# Side-chain swaps in an antibody Fv against SWAP1

A lysine on one helix of the target reaches into the antibody's CDR-H3 loop and pairs with an aspartate. It belongs to SUPPRESSOR-OF-WHITE-APRICOT/SURP RNA-binding domain containing protein 1 (SWAP1) of *Arabidopsis thaliana*. All structures and binding outcomes here are computed, not measured.

Target sequence: LPADVAMELNGVLGNLNGTKESIKSAKIWFMQRSPFAPALAEALRDRVFAMDDSDRQMHIVYLANDILFDSLQRRTNLHEFDNEALAFRPILGSMLGRIYHFPQNKEENQSRLEKILQFWASKEVFDQDTISSLEKEMKSGP

Starting Fv: VH: QVQLQESGPGLVKPSQTLSLTCTVSGYSFADYNIHWVRQAPGQGLEWMGSINPRGGQTSYNQKFKDRLTISKDTSKNQVVLTMTNMDPVDTATYYCARDLFFEQWYFDYWGHGTLVTVSS VL: DIVMTQTPLSLPVTPGEPASISCRASQSVSSYLAWYQQKPGQAPRLLIYEASDRATGIPPRFSGSGYGTDFTLTINNIESEDAAYYFCQQYQNLPYTFGEGTKVEIK

This is the structural model for those sequences.
């Protein structure tokens, strides 16, 4: 990940809050750097692990959701995951698991994460086997 | 049995402050944003603002930002609209509506609305 | 703000016939467009989201199409209960904005 992109990411995440505007702004920034999506997705997962506030962790999950939905709408091949889905797939299980087992707001977070997985299944962001695998990894913990 | 119910005064005098409450039931309060939308008699809909009930973060239509406050009371499953300096042009039916925060974007359930008349 | 312009503003219809309502955005909203039905004295009811997806419980005679700036709601086989106001709404950008509405009424 280039140093200038990493610096920009820190600024973007510093402005991230619980509003749809901040999530959308961060998503727009991310999508403009699509070639770096795997490294950026890893950075988002790593940030979730470093946080000690589950509200802030959930903001990053909402960002990932907004990115995945935007990229889904750009998908032209029904038989393949798009670039962003492929970038997030390897890190989502551990990211969600970190929050699923976090003690702050635990039951609300668990309910919300389960709903997000069902939303992704219903919109075919990922296939059902992938959703089942993500759910298993999330519930198993880190 | 998702329900959203608006309550508050039906009559407010010019320059006074309006306070409306949206009480929700049949779903987890934290899972959906609550929006306020108004409709003047015989006119279209106007989005006013919203609140994320989990953290209390708000978004406002700039038209109203100086007069409008949206707040929550999680223990009562309530969202409160407060609008200062009411004027007769603010006469409208006020609705609350929900959206799922991590979904984009449309209002799947609405309250029945409450008419607020601003008159001497 | 994104301006949503609906045409026509009034649409007299005969039961059994199709009707179409146009909604034009002042800039692209991609597919982030919803349609609502509102009967007198009632709250709006969601019909269509993502430009073309029917909400749960909406009969198939309602369909939506379009992308970008130009969108259409089509009601096939108009029934008398379909007499109502119909609004489009964009959700690409805040503030969310609505069309002026189209009054569909039985001739």
């Amino acid at each position: 990940l280039p140093a200038d992109v990493a610096m920009e990411l820190n600024g973007v995440l510093g402005n991230l809050n619980g509003t749809k505007e901040s999530i959308k702004s961060a998503k727009i920034w991310f999508m403009q750097r699509s070639p770096f999506a795997p490294a950026l997705a890893e950075a988002l997962r790593d940030r979730v692990f470093a946080m000690d506030d589950s509200d802030r962790q959930m903001h990053i999950v909402y960002l990932a959701n907004d990115i995945l939905f935007d990229s889904l709408q750009r998908r032209t091949n029904l038989h393949e995951f798009d670039n962003e889905a492929l970038a997030f797939r390897p890190i989502l299980g551990s990211m969600l698991g970190r929050i699923y087992h976090f003690p702050q707001n635990k039951e609300e977070n668990q309910s919300r994460l389960e709903k997000i997985l069902q939303f992704w299944a219903s919109k075919e962001v990922f296939d059902q086997d992938t959703i089942s695998s993500l759910e298993k990894e999330m519930k198993s913990g880190p | 049995q998702v329900q959203l119910q608006e309550s508050g005064p039906g009559l407010v005098k010019p320059s006074q402050t309006l306070s409306l409450t949206c009480t929700v039931s049949g779903y987890s309060f934290a899972d959906y944003n609550i929006h306020w939308v108004r409709q003047a008699p015989g006119q279209g809909l106007e989005w006013m603002g919203s609140i994320n009930p989990r953290g209390g973060q708000t978004s406002y239509n700039q038209k109203f930002k100086d007069r409008l406050t949206i707040s929550k009371d999680t223990s009562k499953n309530q969202v409160v609209l407060t609008m200062t300096n009411m004027d007769p042009v603010d006469t409208a039916t006020y609705y609350c509506a929900r959206d799922l925060f991590f979904e984009q974007w449309y209002f799947d359930y609405w309250g029945h609305g409450t008419l607020v008349t601003v008159s001497s | 703000d994104i301006v949503m312009t609906q045409t026509p503003l009034s649409l007299p219809v005969t039961p059994g016939e199709p009707a179409s309502i146009s909604c034009r955005a002042s800039q692209s909203v991609s597919s982030y467009l919803a349609w609502y039905q509102q009967k007198p004295g009632q709250a709006p009811r969601l019909l269509i989201y993502e430009a073309s997806d029917r909400a749960t419980g909406i009969p198939p005679r309602f369909s939506g199409s379009g992308y970008g700036t130009d969108f259409t709601l089509t009601i096939n086989n108009i029934e008398s209960e379909d007499a109502a106001y119909y609004f489009c709404q964009q959700y690409q950008n805040l503030p969310y904005t609505f069309g002026e509405g189209t009054k569909v009424e039985i001739k």

Numbering runs sequentially along each chain, not by an antibody scheme. Binder residues are marked heavy-chain or light-chain, and the rest are the target's. Each mutant is built on the parent, the best design so far.

## Light-chain Q92E

Light-chain Gln92, in CDR-L3, hydrogen-bonds to Lys24 through its backbone. Q92E appears to improve predicted binding slightly. Glutamate keeps that bond and adds a salt bridge to the same lysine, which probably explains the gain. The swap carries forward.

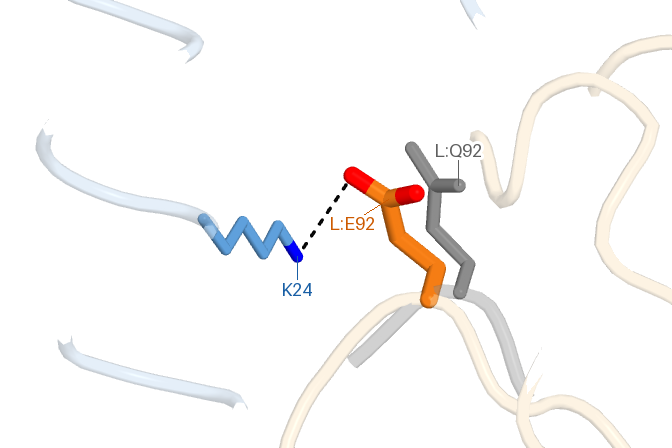
Light-chain Q92E beside Lys24, with the old side chain gray, the new one orange and the target blue. The close-ups each come from a single predicted structure, whose polar contacts are dashed; the text follows the consensus of the predictions, so the two can differ.

## Heavy-chain A30W and W105M

The backbone of heavy-chain Ala30 (CDR-H1) hydrogen-bonds to Arg112, while heavy-chain Trp105 (CDR-H3) rests against Lys20. This mutant's modelled binding parallels the parent's. Both contacts persist, the new tryptophan meets Glu108, and heavy-chain Glu103 gains a salt bridge to Lys20. The additions bring no evident benefit, and neither swap is kept.

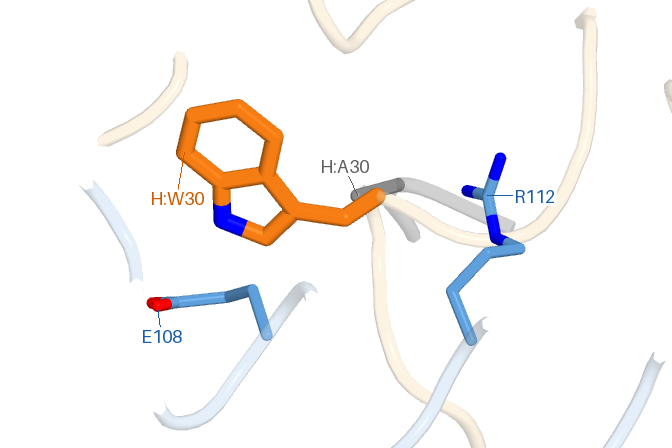
Heavy-chain A30W with target Glu108 and Arg112.

## Heavy-chain R54K and E103Y

Heavy-chain Arg54 (CDR-H2) pairs with Asp55 and hydrogen-bonds to Asn109, close to the like charge of Arg112. Heavy-chain Glu103 (CDR-H3) lies against Phe119. Against the target, the mutant is predicted to perform on par with the parent. Lysine preserves arginine's charge and partners, a likely reason it is tolerated. Tyrosine adds contact with Phe69 and a backbone bond to Lys20, but the parent stands.

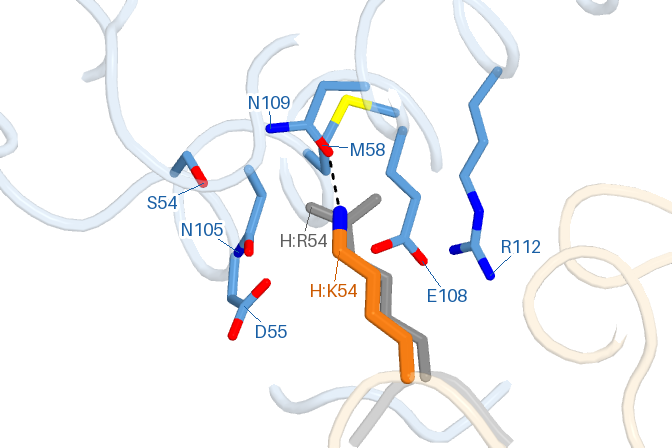
Heavy-chain R54K among target Asp55, Glu108, Asn109 and Arg112.

## Heavy-chain A30T, E103G and W105Y

Heavy-chain Ala30, Glu103 and Trp105 contact target Arg112, Phe119 and Lys20, respectively. Bottom line on this trio: improved predicted binding. Threonine adds a hydrogen bond to Glu108, tyrosine stays on Lys20, and glycine only grazes the target. Removing a glutamate near Asp66 may ease repulsion, or glycine may let the loop settle, but no swap can be credited alone. All three carry forward.

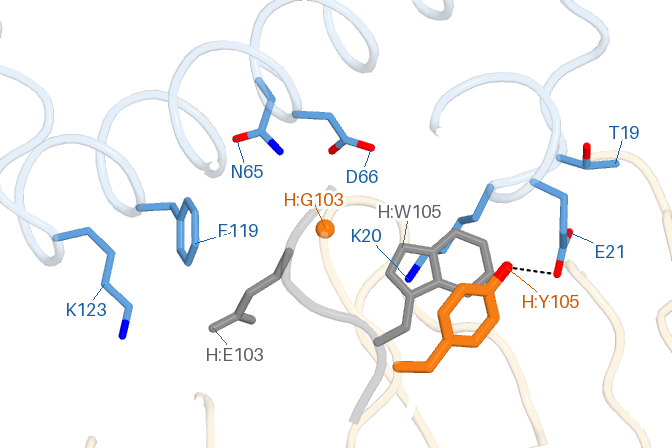
Heavy-chain W105Y and E103G with target Lys20, Asn65, Asp66 and Phe119.

## Heavy-chain N33D

Heavy-chain Asn33, in CDR-H1, only brushes Lys20. As far as predicted binding goes, N33D is neutral. Aspartate forms a salt bridge with Lys20, but the cost of stripping water from the new charge may cancel the reward. Asparagine stays.

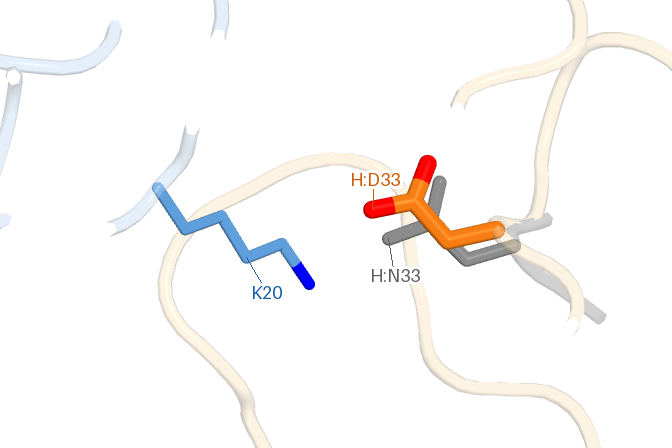
Heavy-chain N33D beside target Lys20.

## Light-chain E50M

Light-chain Glu50, in CDR-L2, leans on Phe69. Introducing E50M leaves the computed affinity essentially unchanged. Methionine touches both Phe69 and Gln73, so the site seems to accept either a charged or a greasy side chain. The swap is dropped.

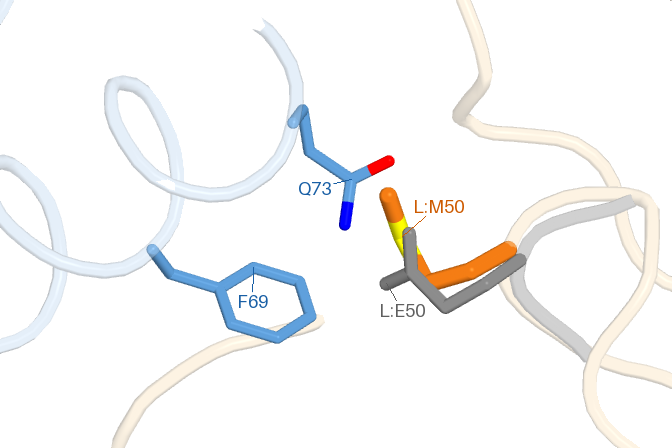
Light-chain E50M with target Phe69 and Gln73.

## Heavy-chain N33Y

Heavy-chain Asn33, still at the fringe of Lys20, now becomes tyrosine. N33Y appears to improve binding in the model. The ring lies along Lys20, the residue hydrogen-bonds to the Gly18 backbone, and heavy-chain Gly103 gains a backbone bond to Lys20. Given the aspartate result, filling this space probably matters more than matching charge. This mutant becomes the parent.

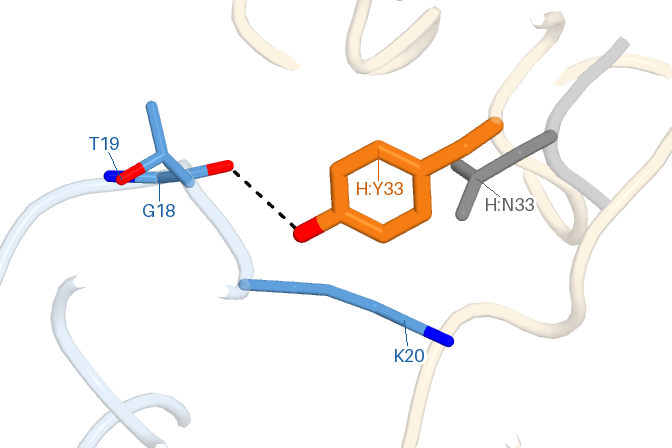
Heavy-chain N33Y with target Gly18, Thr19 and Lys20.

## Heavy-chain R54E

In this parent, heavy-chain Arg54 forms salt bridges with Asp55 and Glu108 and a hydrogen bond with Asn109. The R54E mutant underperforms the parent in predicted binding. Glutamate pairs with Arg112 but faces both acidic residues. Since lysine is tolerated in the earlier double mutant, the position likely prefers a positive charge. Arginine stays.

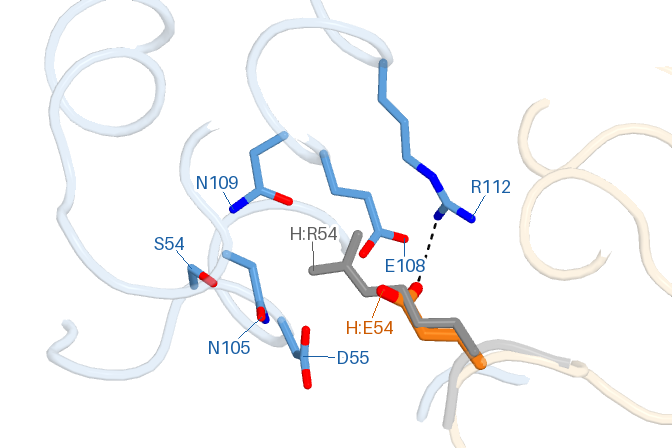
Heavy-chain R54E among target Asp55, Glu108 and Arg112.

## Light-chain L94R

Light-chain Leu94, in CDR-L3, sits against Glu21. Against the target, L94R is predicted to perform far worse than the parent. Arginine touches Glu21 without forming a salt bridge, and heavy-chain Arg54 loses its bridge to Glu108. The contacts do not fully explain so large a drop, though an unpaired positive charge near Lys20 and Lys24 could contribute. The swap is discarded.

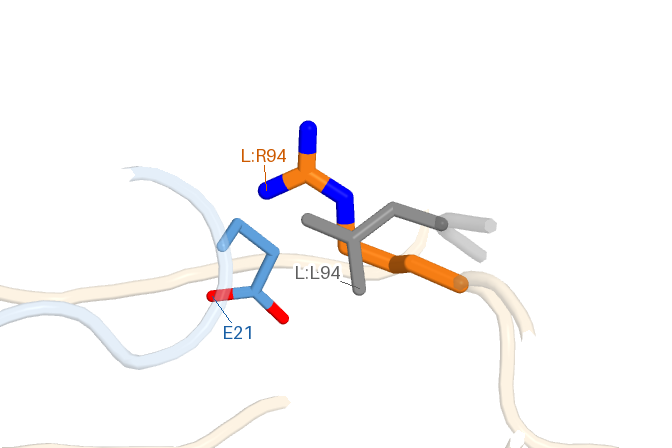
Light-chain L94R beside target Glu21.

## Heavy-chain F101W

Heavy-chain Phe101, in CDR-H3, nestles among Tyr62, Arg112, Lys115 and Ile116. Bottom line on F101W: poorer predicted binding. Tryptophan keeps those neighbors, but heavy-chain Asp31 loses its salt bridge to Lys115 and heavy-chain Thr30 its bond to Glu108. The larger ring may crowd the patch, and phenylalanine stays.

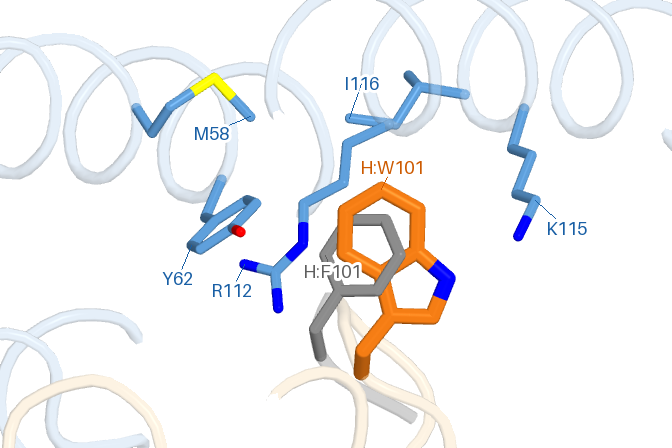
Heavy-chain F101W among target Tyr62, Arg112, Lys115 and Ile116.

## Light-chain L94F

Light-chain Leu94, whose partner is Glu21, now becomes phenylalanine. As far as modelled binding goes, L94F is beneficial. The ring spans Lys20, Glu21 and Lys24, although heavy-chain Thr30 lets go of Glu108. Unlike arginine, a broad uncharged face probably suits the hydrocarbon stems of the two lysines. The swap carries forward.

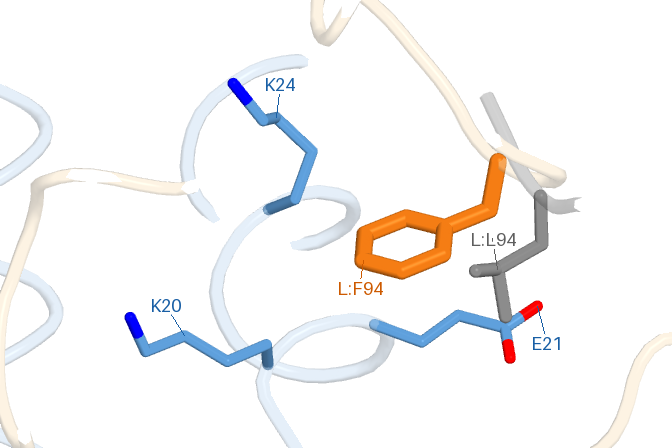
Light-chain L94F with target Lys20, Glu21 and Lys24.

## Heavy-chain F102M

Heavy-chain Phe102, in CDR-H3, is surrounded by Tyr62, Asn65, Ile116 and Phe119. Introducing F102M sharply decreases the predicted affinity. Methionine reaches the same residues, so the identity of the partners does not explain the loss. A flexible chain plausibly fits the target's aromatic rings less well than a flat, rigid one does. The parent stands.

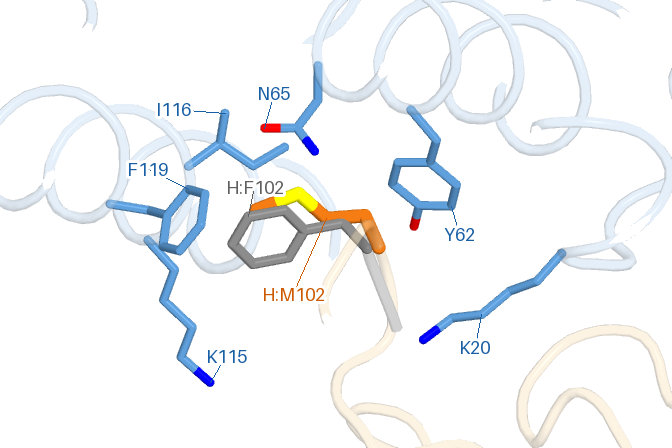
Heavy-chain F102M among target Tyr62, Asn65, Ile116 and Phe119.

## Heavy-chain F102W with light-chain Y91D and N93L

Heavy-chain Phe102 occupies the same pocket. In CDR-L3, light-chain Tyr91 makes a backbone bond to Lys24, and light-chain Asn93 skims Ile28. Together, the swaps appear to impair predicted binding. Tryptophan extends to Arg112 and Lys115, aspartate pairs with Lys20 and Lys24, and leucine still scarcely reaches Ile28. Extra bulk or the lost tyrosine ring could be responsible, but the effects cannot be separated. None is kept.

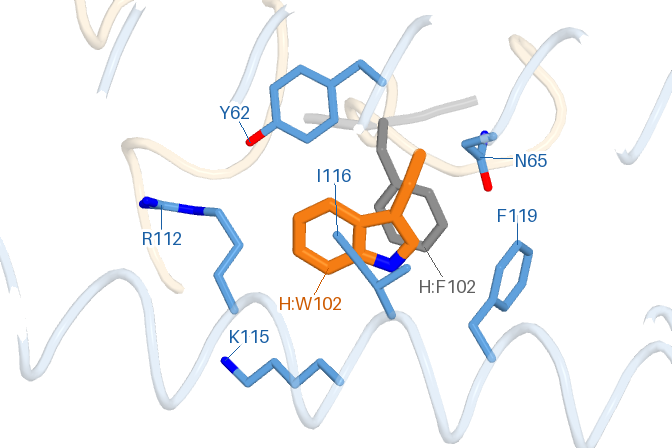
Heavy-chain F102W among target Tyr62, Arg112, Lys115, Ile116 and Phe119.

## Heavy-chain Y105Q

Heavy-chain Tyr105 lies against Lys20, Lys24 and Asp66, hydrogen-bonding to the last. The Y105Q mutant's computed binding parallels the parent's. Glutamine stays on Lys20 and hydrogen-bonds to Lys24 instead, perhaps an even trade. Tyrosine is retained.

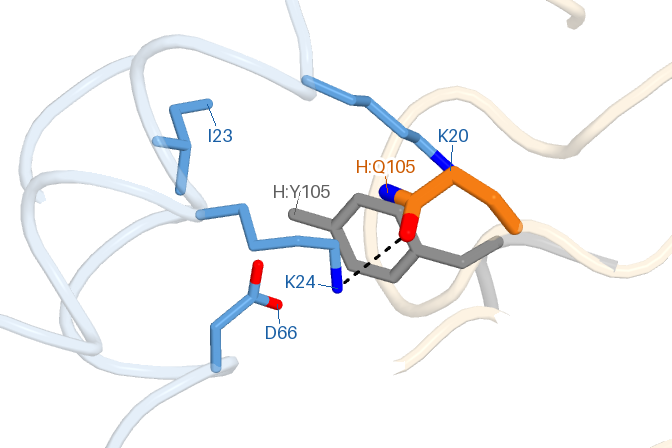
Heavy-chain Y105Q with target Lys20, Lys24 and Asp66.

## The final design and what SWAP1 favors

The best design combines light-chain Q92E and L94F with heavy-chain A30T, N33Y, E103G and W105Y. Its predicted binding is far better than the start's, and its interface is modelled with confidence.

Final Fv: VH: QVQLQESGPGLVKPSQTLSLTCTVSGYSFTDYYIHWVRQAPGQGLEWMGSINPRGGQTSYNQKFKDRLTISKDTSKNQVVLTMTNMDPVDTATYYCARDLFFGQYYFDYWGHGTLVTVSS VL: DIVMTQTPLSLPVTPGEPASISCRASQSVSSYLAWYQQKPGQAPRLLIYEASDRATGIPPRFSGSGYGTDFTLTINNIESEDAAYYFCQQYENFPYTFGEGTKVEIK

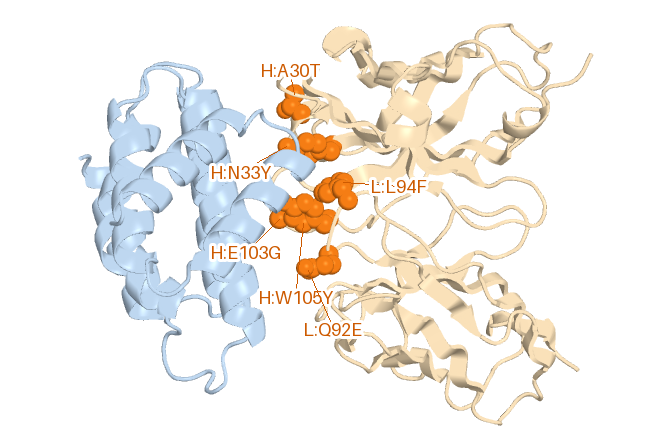
The final complex, with the target pale blue, the binder pale orange and the changed side chains as orange spheres.

The predictions favor phenylalanines at heavy-chain 101 and 102, set against the hydrophobic patch around Tyr62 and Ile116. They also favor uncharged rings around Lys20: tyrosine at heavy-chain 33 and phenylalanine at light-chain 94.

Charge appears to help only in particular places. Heavy-chain 54 prefers a positive side chain facing Asp55 and Glu108, and glutamate at light-chain 92 offers a small gain. Heavy-chain Asp31 pairs with Arg112 and Lys115, and heavy-chain Asp99 with Lys20, though neither is varied here. Heavy-chain Thr30, Gly103 and Tyr105 are favored as a set, while heavy-chain 105 also accepts glutamine and light-chain 50 accepts methionine.

The predictions most strongly disfavor methionine at heavy-chain 102 and arginine at light-chain 94, followed by tryptophan at heavy-chain 101 and glutamate at heavy-chain 54. On this highly charged surface, they reward a well-fitted ring more reliably than an extra salt bridge.